Design review: an antibody Fv against a DUF4377 domain-containing protein

The surface covered here is a small patch on a DUF4377 domain-containing protein from Gammaproteobacteria. It combines exposed strand edges with neighboring loops, and it is mostly small and greasy, with a few polar side chains and one acidic residue within reach of the binder. The binder is an antibody Fv, a paired heavy and light variable domain. Every structure and every change in binding described below comes from computation; none has been checked by experiment.

Target sequence: MKAPLLLCSALLLSACQSTPATETLYIKSQLADCIGVAPMKCMQVRGQPGESWSFFYQQIEGFTFESGYNYELEVSKEQLTDVPADASSVRYQLIKVVSKQADR

Starting design: VH: QVQLVQSGAEVKKPGASVKLSCKASGYTFTDSIIHWVRQAPGQSLEWLGWIQANNGVTQYSQKFQDRVTITRDTSARTSYMELSSLRSGDTAVYFCARTPLYSPEPHFSYWGKGTLVTVSS VL: DIQMTQSPDSLAVSLGERATINCKSSQSLYRSQNGGNALAWYQQKPGQPPKVLIYWASRRASGVPDRFSASGSGTDFTLTISSLQAADVAVYYCHQLNDYPWTFGQGTKVEIK

This is the structural model for those sequences.
Amino acid sequence: MKAPLLLCSALLLSACQSTPATETLYIKSQLADCIGVAPMKCMQVRGQPGESWSFFYQQIEGFTFESGYNYELEVSKEQLTDVPADASSVRYQLIKVVSKQADR
Amino acid sequence: QVQLVQSGAEVKKPGASVKLSCKASGYTFTDSIIHWVRQAPGQSLEWLGWIQANNGVTQYSQKFQDRVTITRDTSARTSYMELSSLRSGDTAVYFCARTPLYSPEPHFSYWGKGTLVTVSS
Amino acid sequence: DIQMTQSPDSLAVSLGERATINCKSSQSLYRSQNGGNALAWYQQKPGQPPKVLIYWASRRASGVPDRFSASGSGTDFTLTISSLQAADVAVYYCHQLNDYPWTFGQGTKVEIK
Repeated sequence: MKAPLLLCSALLLSACQSTPATETLYIKSQLADCIGVAPMKCMQVRGQPGESWSFFYQQIEGFTFESGYNYELEVSKEQLTDVPADASSVRYQLIKVVSKQADR
Repeated sequence: QVQLVQSGAEVKKPGASVKLSCKASGYTFTDSIIHWVRQAPGQSLEWLGWIQANNGVTQYSQKFQDRVTITRDTSARTSYMELSSLRSGDTAVYFCARTPLYSPEPHFSYWGKGTLVTVSS
Repeated sequence: DIQMTQSPDSLAVSLGERATINCKSSQSLYRSQNGGNALAWYQQKPGQPPKVLIYWASRRASGVPDRFSASGSGTDFTLTISSLQAADVAVYYCHQLNDYPWTFGQGTKVEIK
């Protein structure tokens, strides 16, 4: 009695690789007055040139904002699973400063 | 798990002071603002003020600003609220609540169980 | 101070029927910089702290059932319980976070008819 060979083993090889998730943030040269629980200063960010600026209430770990410079950053986003329901579930980490250009 | 554990019930005479505590756990204490809110029997809620846990900056309700002091001890992860010159109208359950330090859409998701303060002669 | 007025003060509703609670503020709660209204709704049962149901006028908090919804803007806001259940018997409060002191409505008691 001859058993047929199974061809399913080749499908398992490609699923184990992961690549770091990164994205670009553009940072405006000035903080803006914004209102959280208390009055505060917010970075102004966008994902692409030409988008409207949005207030960014969080910190970017590893990044120190300096007023007077427009930034292009490469950041990673980590989805957090064990945070308070009212806190951000996303942590931003600086990967590199792609550009830092003095504002004219 | 976020928890706010409040100190036990207090009975005070008119003219005395009371200092209540609110110990936080399950999150980074300095990433929060602690609010104090009271509720007299059968009445609505009344906001007293808040403290930013990271820097100790406070905001008080104008009604209470002459009598309320809110503090925190970062090493103990605890906020305190002291109310002075007590009168019978100060009989209430005193709650603490927290918000994230940086929140564009504030609301009180996490509350302590409350501390009953009874002011009687 | 921003005054928050709820109506009605009490409401009796049959199981499975709709409960509607209104909240009116003496000043607009709209924050142009945030693009929304700084208003929350809380449920409170005897001997318990309040529990947030709705924040930013219409956003349901984590773990809150779909039968709770809210709407409104500016000065007029509404909380709706689409199909009242026994567990929904409580006092409901609106709360403005637009200007200090942050004030609550006087509360609306919801009961089973």

Residues are numbered sequentially along each chain, and H: and L: mark the binder's heavy and light chains. On the target, the patch runs from Asp33 to Met40, adds Phe55 and Tyr57 to Gln59, and ends with the loop from Pro84 to Ala87. The third heavy-chain loop, CDR-H3, lies across much of it. In the starting design, H:Arg98 forms a salt bridge with the target's Asp86, H:Tyr110 reaches the Pro84 loop, and light-chain residues cover the target's Ile35, Gly36 and Val37.

The first candidate carries two CDR-H3 substitutions, H:P100N and H:S103T. H:Pro100 packs against the target's Asp86, while H:Ser103 pairs backbone to backbone with the target's Val37. Predicted binding is stronger, and this candidate becomes the current lead. H:Asn100 now makes a hydrogen bond to Asp86 through its own backbone and also touches Ala87; H:Thr103 keeps the Val37 pairing. Proline has no backbone NH to offer, so its removal may help, but the two substitutions are not separated.

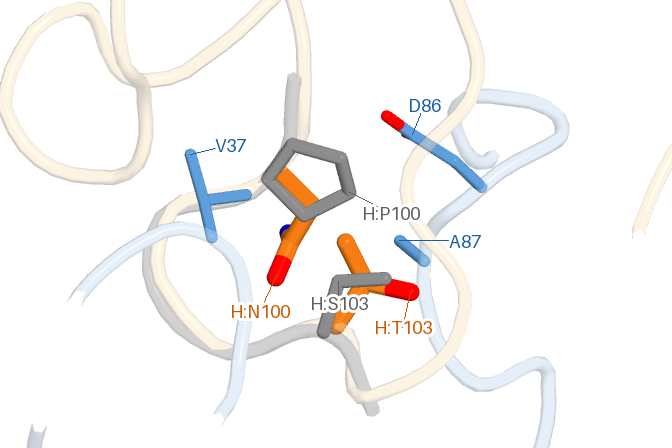
H:P100N and H:S103T near the target's Val37, Asp86 and Ala87, with the old side chains gray, the new ones orange and the target's residues blue. Each close-up shows one of several predicted models, with close polar atoms joined by dashes; only those that persist from model to model count as bonds in the text.

Next come H:T103S and H:Y110N, both in CDR-H3. H:Thr103 holds the backbone pairing with the target's Val37; H:Tyr110 packs on Pro84 and Ala85, and its side chain hydrogen-bonds to the backbone of Ala85. The model expects this pair to hurt binding badly, and the lead is unchanged. Neither new residue settles into a reliable position. Asparagine lacks tyrosine's aromatic ring, a likely part of the loss, though the pair cannot be split.

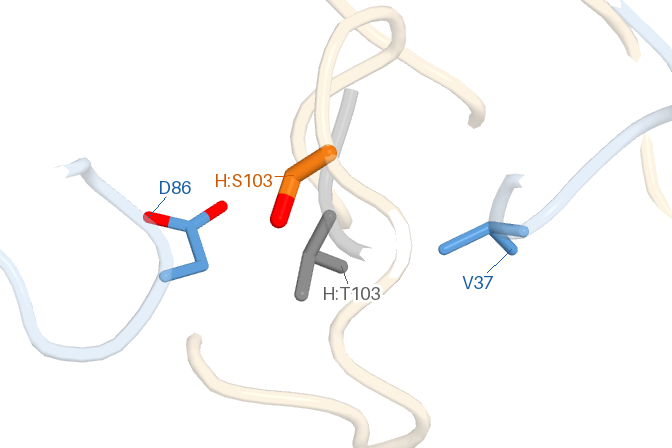
H:T103S beside the target's Val37 and Asp86.

The following candidate combines H:R98N and H:N100Y. H:Arg98, at the start of CDR-H3, packs on the target's Pro84 and forms the salt bridge with Asp86; H:Asn100 touches Asp86 and Ala87. Predicted binding is weaker, so the lead stands. H:Asn98 only grazes Pro84, while H:Tyr100 retains its predecessor's contacts. The uncharged asparagine cannot replace the salt bridge, which probably matters, but the tyrosine may contribute too.

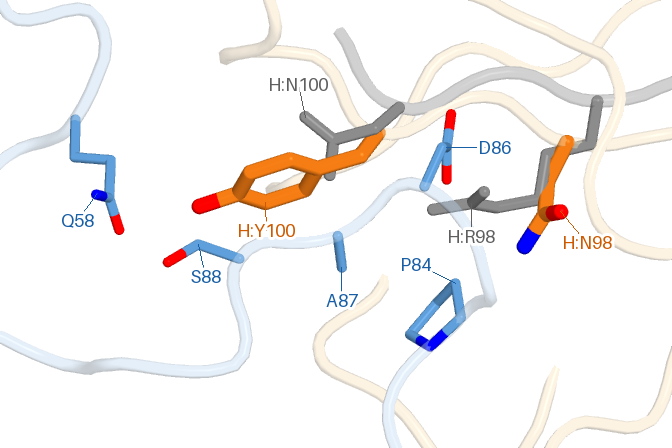
H:R98N and H:N100Y with the target's Gln58, Pro84, Asp86, Ala87 and Ser88.

H:Y27F removes a single hydroxyl in CDR-H1, from a tyrosine at the very edge of the target's Pro84. By the model, the candidate is less likely to bind than the lead, which is kept. H:Phe27 sits at the same edge, and H:Arg98 no longer packs on Pro84. Such slight contact does not really explain the drop.

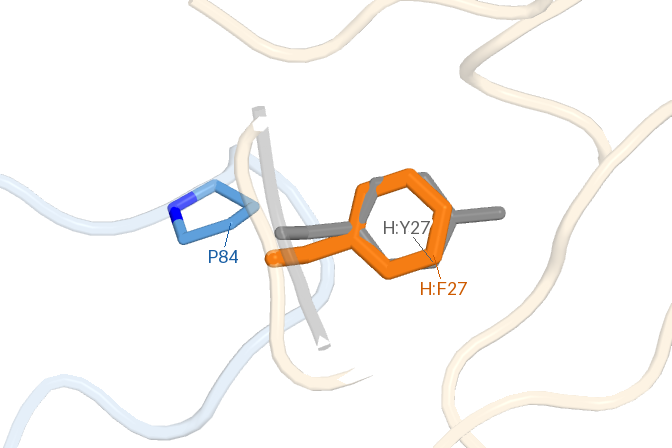
H:Y27F next to the target's Pro84.

H:T103Y puts a large aromatic residue where H:Thr103 pairs through its backbone with the target's Val37. The substitution is expected to hurt, and it is not carried forward. H:Tyr103 packs on Asp86 instead, and the Val37 pairing disappears. The extra bulk is probably hard to fit here without disturbing the loop.

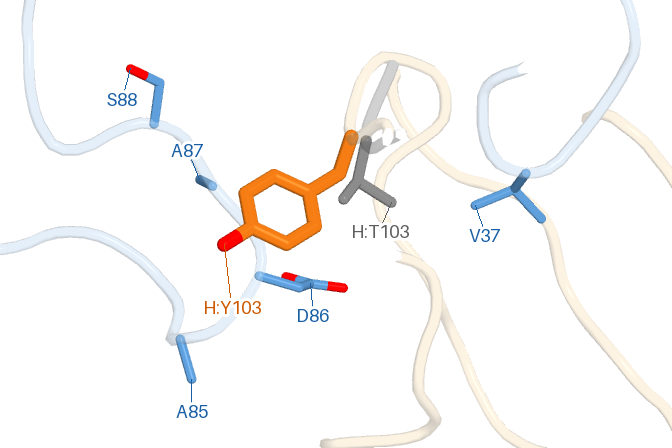
H:T103Y among the target's Val37, Ala85, Asp86, Ala87 and Ser88.

A candidate spanning both chains carries H:Y110F and L:R31L. H:Tyr110 packs on the target's Pro84 and Ala85 and hydrogen-bonds to the Ala85 backbone; L:Arg31, in CDR-L1, lies at the margin of Ile35 and Gly36. Predicted binding is far weaker, and the lead remains. The model finds no dependable placement for either new residue. Phenylalanine keeps the ring but lacks the hydroxyl needed for that hydrogen bond, a plausible cause, though the loss of arginine's charge could also count.

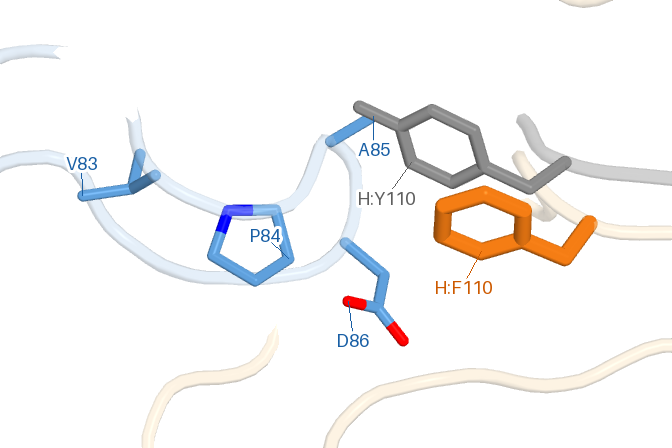
H:Y110F with the target's Val83, Pro84, Ala85 and Asp86.

With H:S109Y, attention moves one position along CDR-H3, to a small serine that barely reaches the target's Ala85. This candidate is more likely to bind, by the model, and it becomes the current lead. H:Tyr109 packs firmly on Ala85, and H:Ile33 and H:Gln52 now touch Ala38. The larger aromatic side chain probably fills space that serine leaves open.

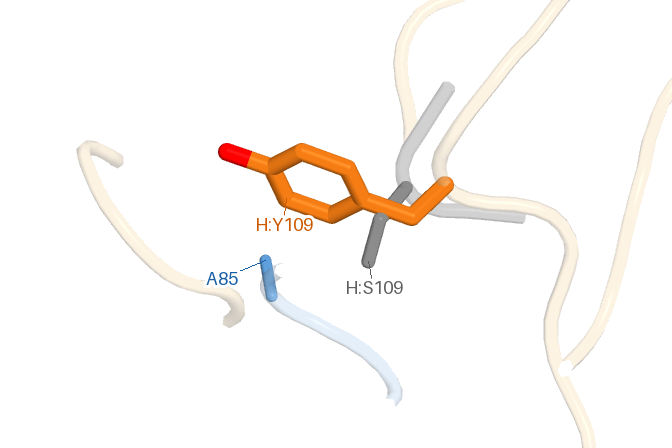
H:S109Y against the target's Ala85.

H:P104T and L:N34S both change residues that meet the target's Tyr57: H:Pro104 packs on it from CDR-H3, and L:Asn34 hydrogen-bonds to it from CDR-L1. Together they are predicted to weaken binding, and the lead holds. H:Thr104 still packs on Tyr57, but L:Ser34 finds no steady partner. Contacts by H:Ile33, H:Gln52 and H:Thr99 also fade. Which substitution is responsible remains open.

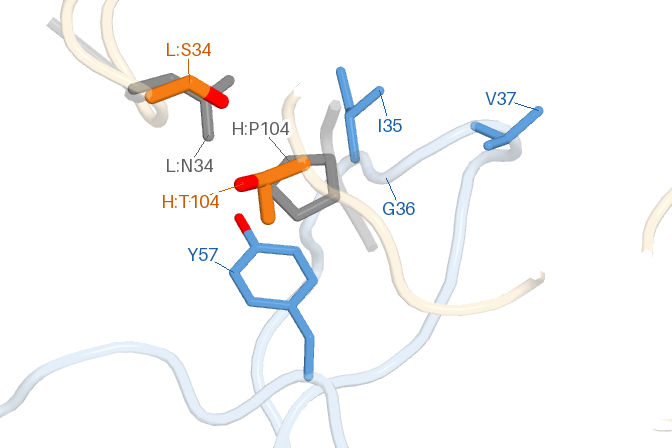
H:P104T and L:N34S around the target's Ile35, Gly36, Val37 and Tyr57.

H:R98L tests the salt bridge to the target's Asp86 on its own. Predicted binding is weaker, and arginine stays in the lead. H:Leu98 packs on Pro84, but, having no charge, it cannot pair with the acidic Asp86. That lost charge pairing is the likeliest reason, since greasy contact alone does not make up for it.

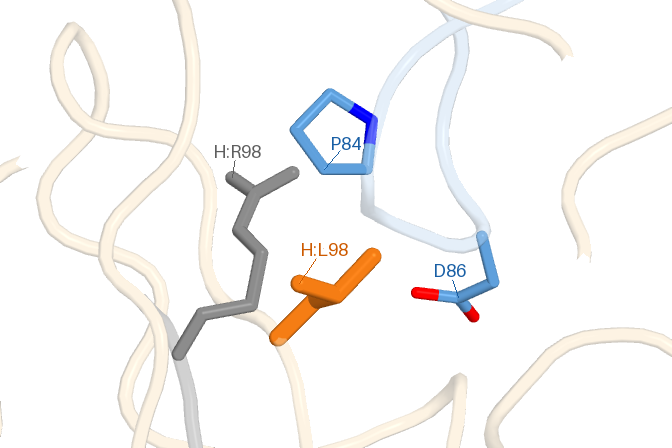
H:R98L beside the target's Pro84 and Asp86.

H:Y102D replaces a CDR-H3 tyrosine that packs on the target's Gln59. The model sees essentially no change, so the lead is retained. H:Asp102 only skims Met40 and Tyr57, H:Arg98 gains packing on Pro84, and H:Asn100 loses its packing on Asp86. The tyrosine's contact with Gln59 probably contributes little.

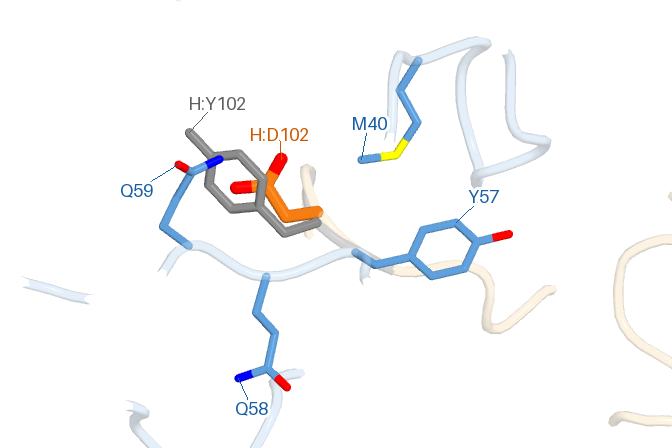
H:Y102D near the target's Met40, Tyr57, Gln58 and Gln59.

L:N34L swaps a polar side chain, hydrogen-bonded to the target's Tyr57, for a greasy one. Predicted binding is level with the lead, which does not change. L:Leu34 packs on Tyr57, so hydrophobic contact with the ring may offset the missing hydrogen bond. The Val37 pairing of H:Thr103 also drops out of this model, without a predicted penalty overall.

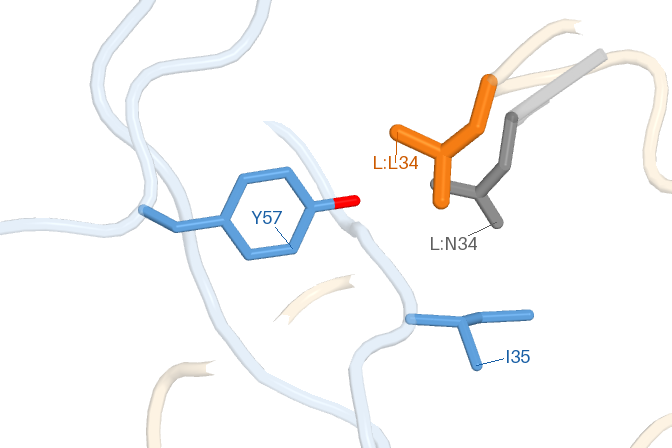
L:N34L with the target's Ile35 and Tyr57.

Two CDR-H3 substitutions, H:R98A and H:P104F, come together next. H:Arg98 supplies the salt bridge to the target's Asp86, and H:Pro104 packs on Tyr57. This candidate is far less likely to bind, by the model, and is set aside. Neither new side chain has a trustworthy position. Alanine removes the charge and phenylalanine adds bulk; either could be at fault.

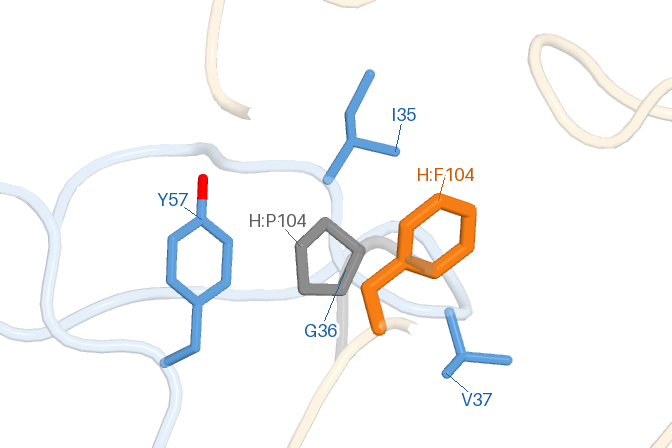
H:P104F near the target's Ile35, Gly36, Val37 and Tyr57.

H:Y109F and L:R31I again touch both chains. H:Tyr109 packs on the target's Ala85, and L:Arg31 packs on Ile35. The pair is expected to hurt severely, leaving the lead in place. No reliable contacts remain to read for either residue. Phenylalanine loses only a hydroxyl, while isoleucine loses a positive charge, but the result does not say which matters more.

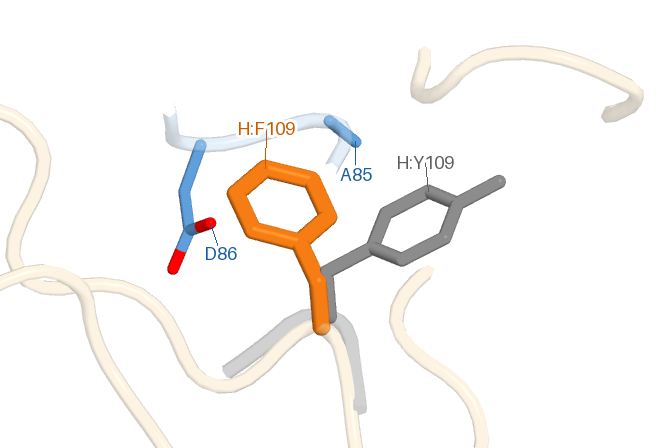
H:Y109F with the target's Ala85 and Asp86.

H:Y109S and L:W102F both shrink a side chain: H:Tyr109 packs on the target's Ala85, and L:Trp102, in CDR-L3, packs on Val37. Predicted binding is weaker, and the lead survives. L:Phe102 still covers Val37, whereas H:Ser109 merely brushes Ala85 and Asp86. Losing the large ring at H:109 is a likely contributor, although the tryptophan change is not excluded.

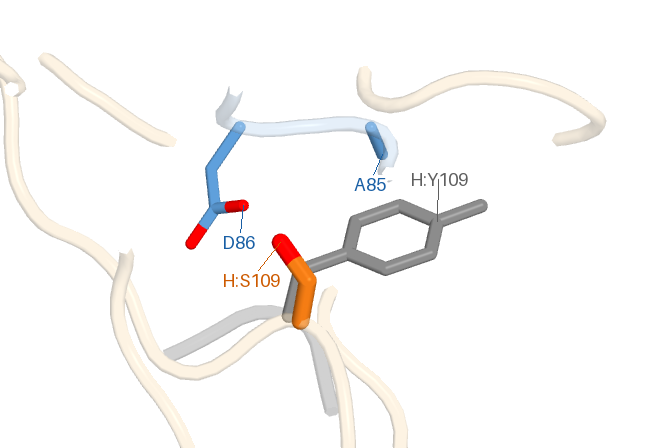
H:Y109S near the target's Ala85 and Asp86.

H:W50Y and H:T99S trim two residues facing the middle of the patch. H:Trp50, in CDR-H2, packs on the target's Ala38 and Pro39; H:Thr99, in CDR-H3, packs on Val37. Binding is predicted to be stronger, and the candidate takes over as the current lead. H:Tyr50 stays on Ala38 and H:Ser99 on Val37, while H:Arg98 adds packing on Pro84 and H:Tyr109 on Asp86. The smaller side chains may let their neighbors settle better, but their effects are not separated.

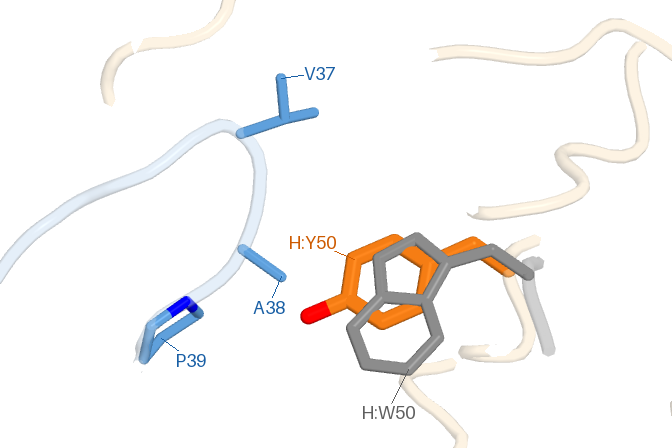
H:W50Y with the target's Val37, Ala38 and Pro39.

H:P104A and L:S62D pair a CDR-H3 residue packed on the target's Tyr57 with a CDR-L2 serine at the fringe of Ala85. The model rates the result about equal to the lead, which is kept. H:Ala104 still packs on Tyr57, and L:Asp62 now packs on Ala85. L:Arg31 and L:Asn34 also gain hydrogen bonds to the target's backbone, yet the contacts do not show why these additions bring no gain.

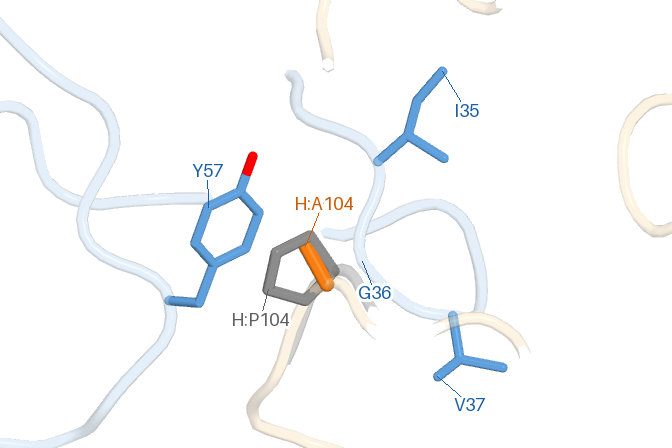
H:P104A near the target's Ile35, Gly36, Val37 and Tyr57.

H:Y50L and H:Y102Q each remove an aromatic ring. H:Tyr50 packs on the target's Ala38, and H:Tyr102 on Gln59. Predicted binding is much weaker, and the lead is not replaced. H:Leu50 still touches Ala38 and H:Gln102 moves to Gln58, but the H:Thr103 pairing with Val37 is gone. Since H:Y102D alone is neutral, the loss of the ring at H:50 is the stronger suspect, though not a proven one.

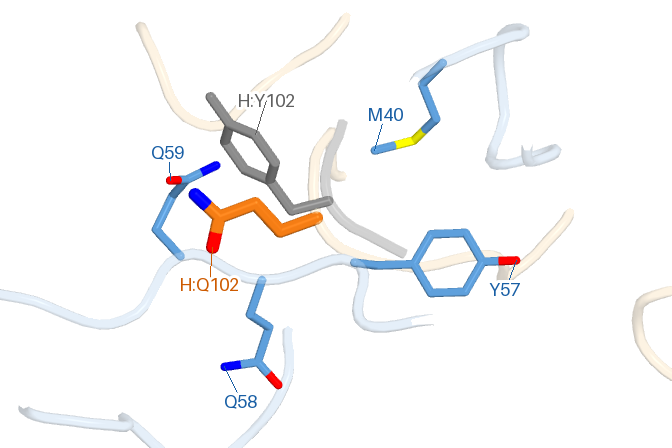
H:Y102Q beside the target's Met40, Tyr57, Gln58 and Gln59.

The overall best is therefore the lead that carries H:W50Y, H:T99S, H:P100N, H:S103T and H:S109Y. Its predicted binding is far stronger than the starting design's, and its modeled interface earns moderate confidence.

Final design: VH: QVQLVQSGAEVKKPGASVKLSCKASGYTFTDSIIHWVRQAPGQSLEWLGYIQANNGVTQYSQKFQDRVTITRDTSARTSYMELSSLRSGDTAVYFCARSNLYTPEPHFYYWGKGTLVTVSS VL: DIQMTQSPDSLAVSLGERATINCKSSQSLYRSQNGGNALAWYQQKPGQPPKVLIYWASRRASGVPDRFSASGSGTDFTLTISSLQAADVAVYYCHQLNDYPWTFGQGTKVEIK

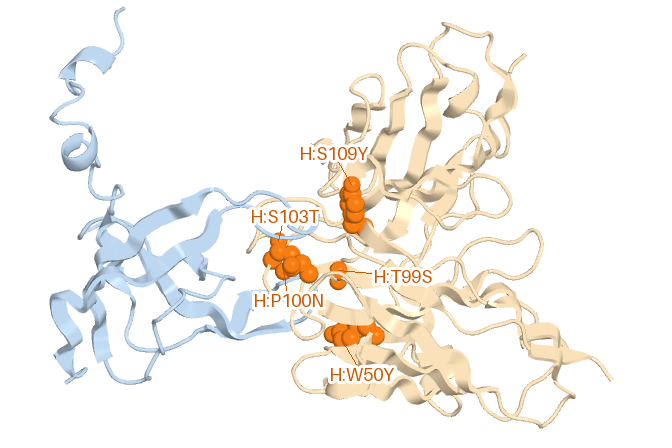
The whole final complex, with the target pale blue, the binder pale orange, and the side chains that differ from the starting design shown as orange spheres.

For this target, the predictions favor a binder whose CDR-H3 grips the loop from Pro84 to Ala87 while the rest covers Ile35 to Ala38. The clearest need is a positive charge at H:98 facing the target's Asp86: leucine alone weakens predicted binding, and the asparagine and alanine candidates also fall, though each carries a second substitution. At H:109, a large aromatic side chain suits Ala85; tyrosine helps on its own, and returning to serine goes with a loss. Tyrosine is also the safest choice at H:110, where it offers both a ring and a hydroxyl, but both replacements were tested only in company.

At H:103, a small residue is preferable to tyrosine. The backbone pairing with Val37 looks useful rather than essential, because one neutral candidate lacks it. Asparagine at H:100 and the tyrosine and serine at H:50 and H:99 belong to favorable pairs, so their separate value is uncertain. Leucine at H:50 is best avoided until it is tested alone. L:Arg31 also deserves caution: both greasy replacements accompany severe losses, each alongside a tyrosine-to-phenylalanine change.

Around the target's Tyr57 there is more freedom. L:34 accepts asparagine or leucine, and H:104 appears to tolerate alanine, while phenylalanine there is a risk. H:102 accepts aspartate, so it is a reasonable place to vary. Even H:27, at the edge of the patch, is better left as tyrosine. Contacts that remain untested, such as L:Gln33 with Ile35 and Phe55, are sensible to preserve, but their importance is unknown.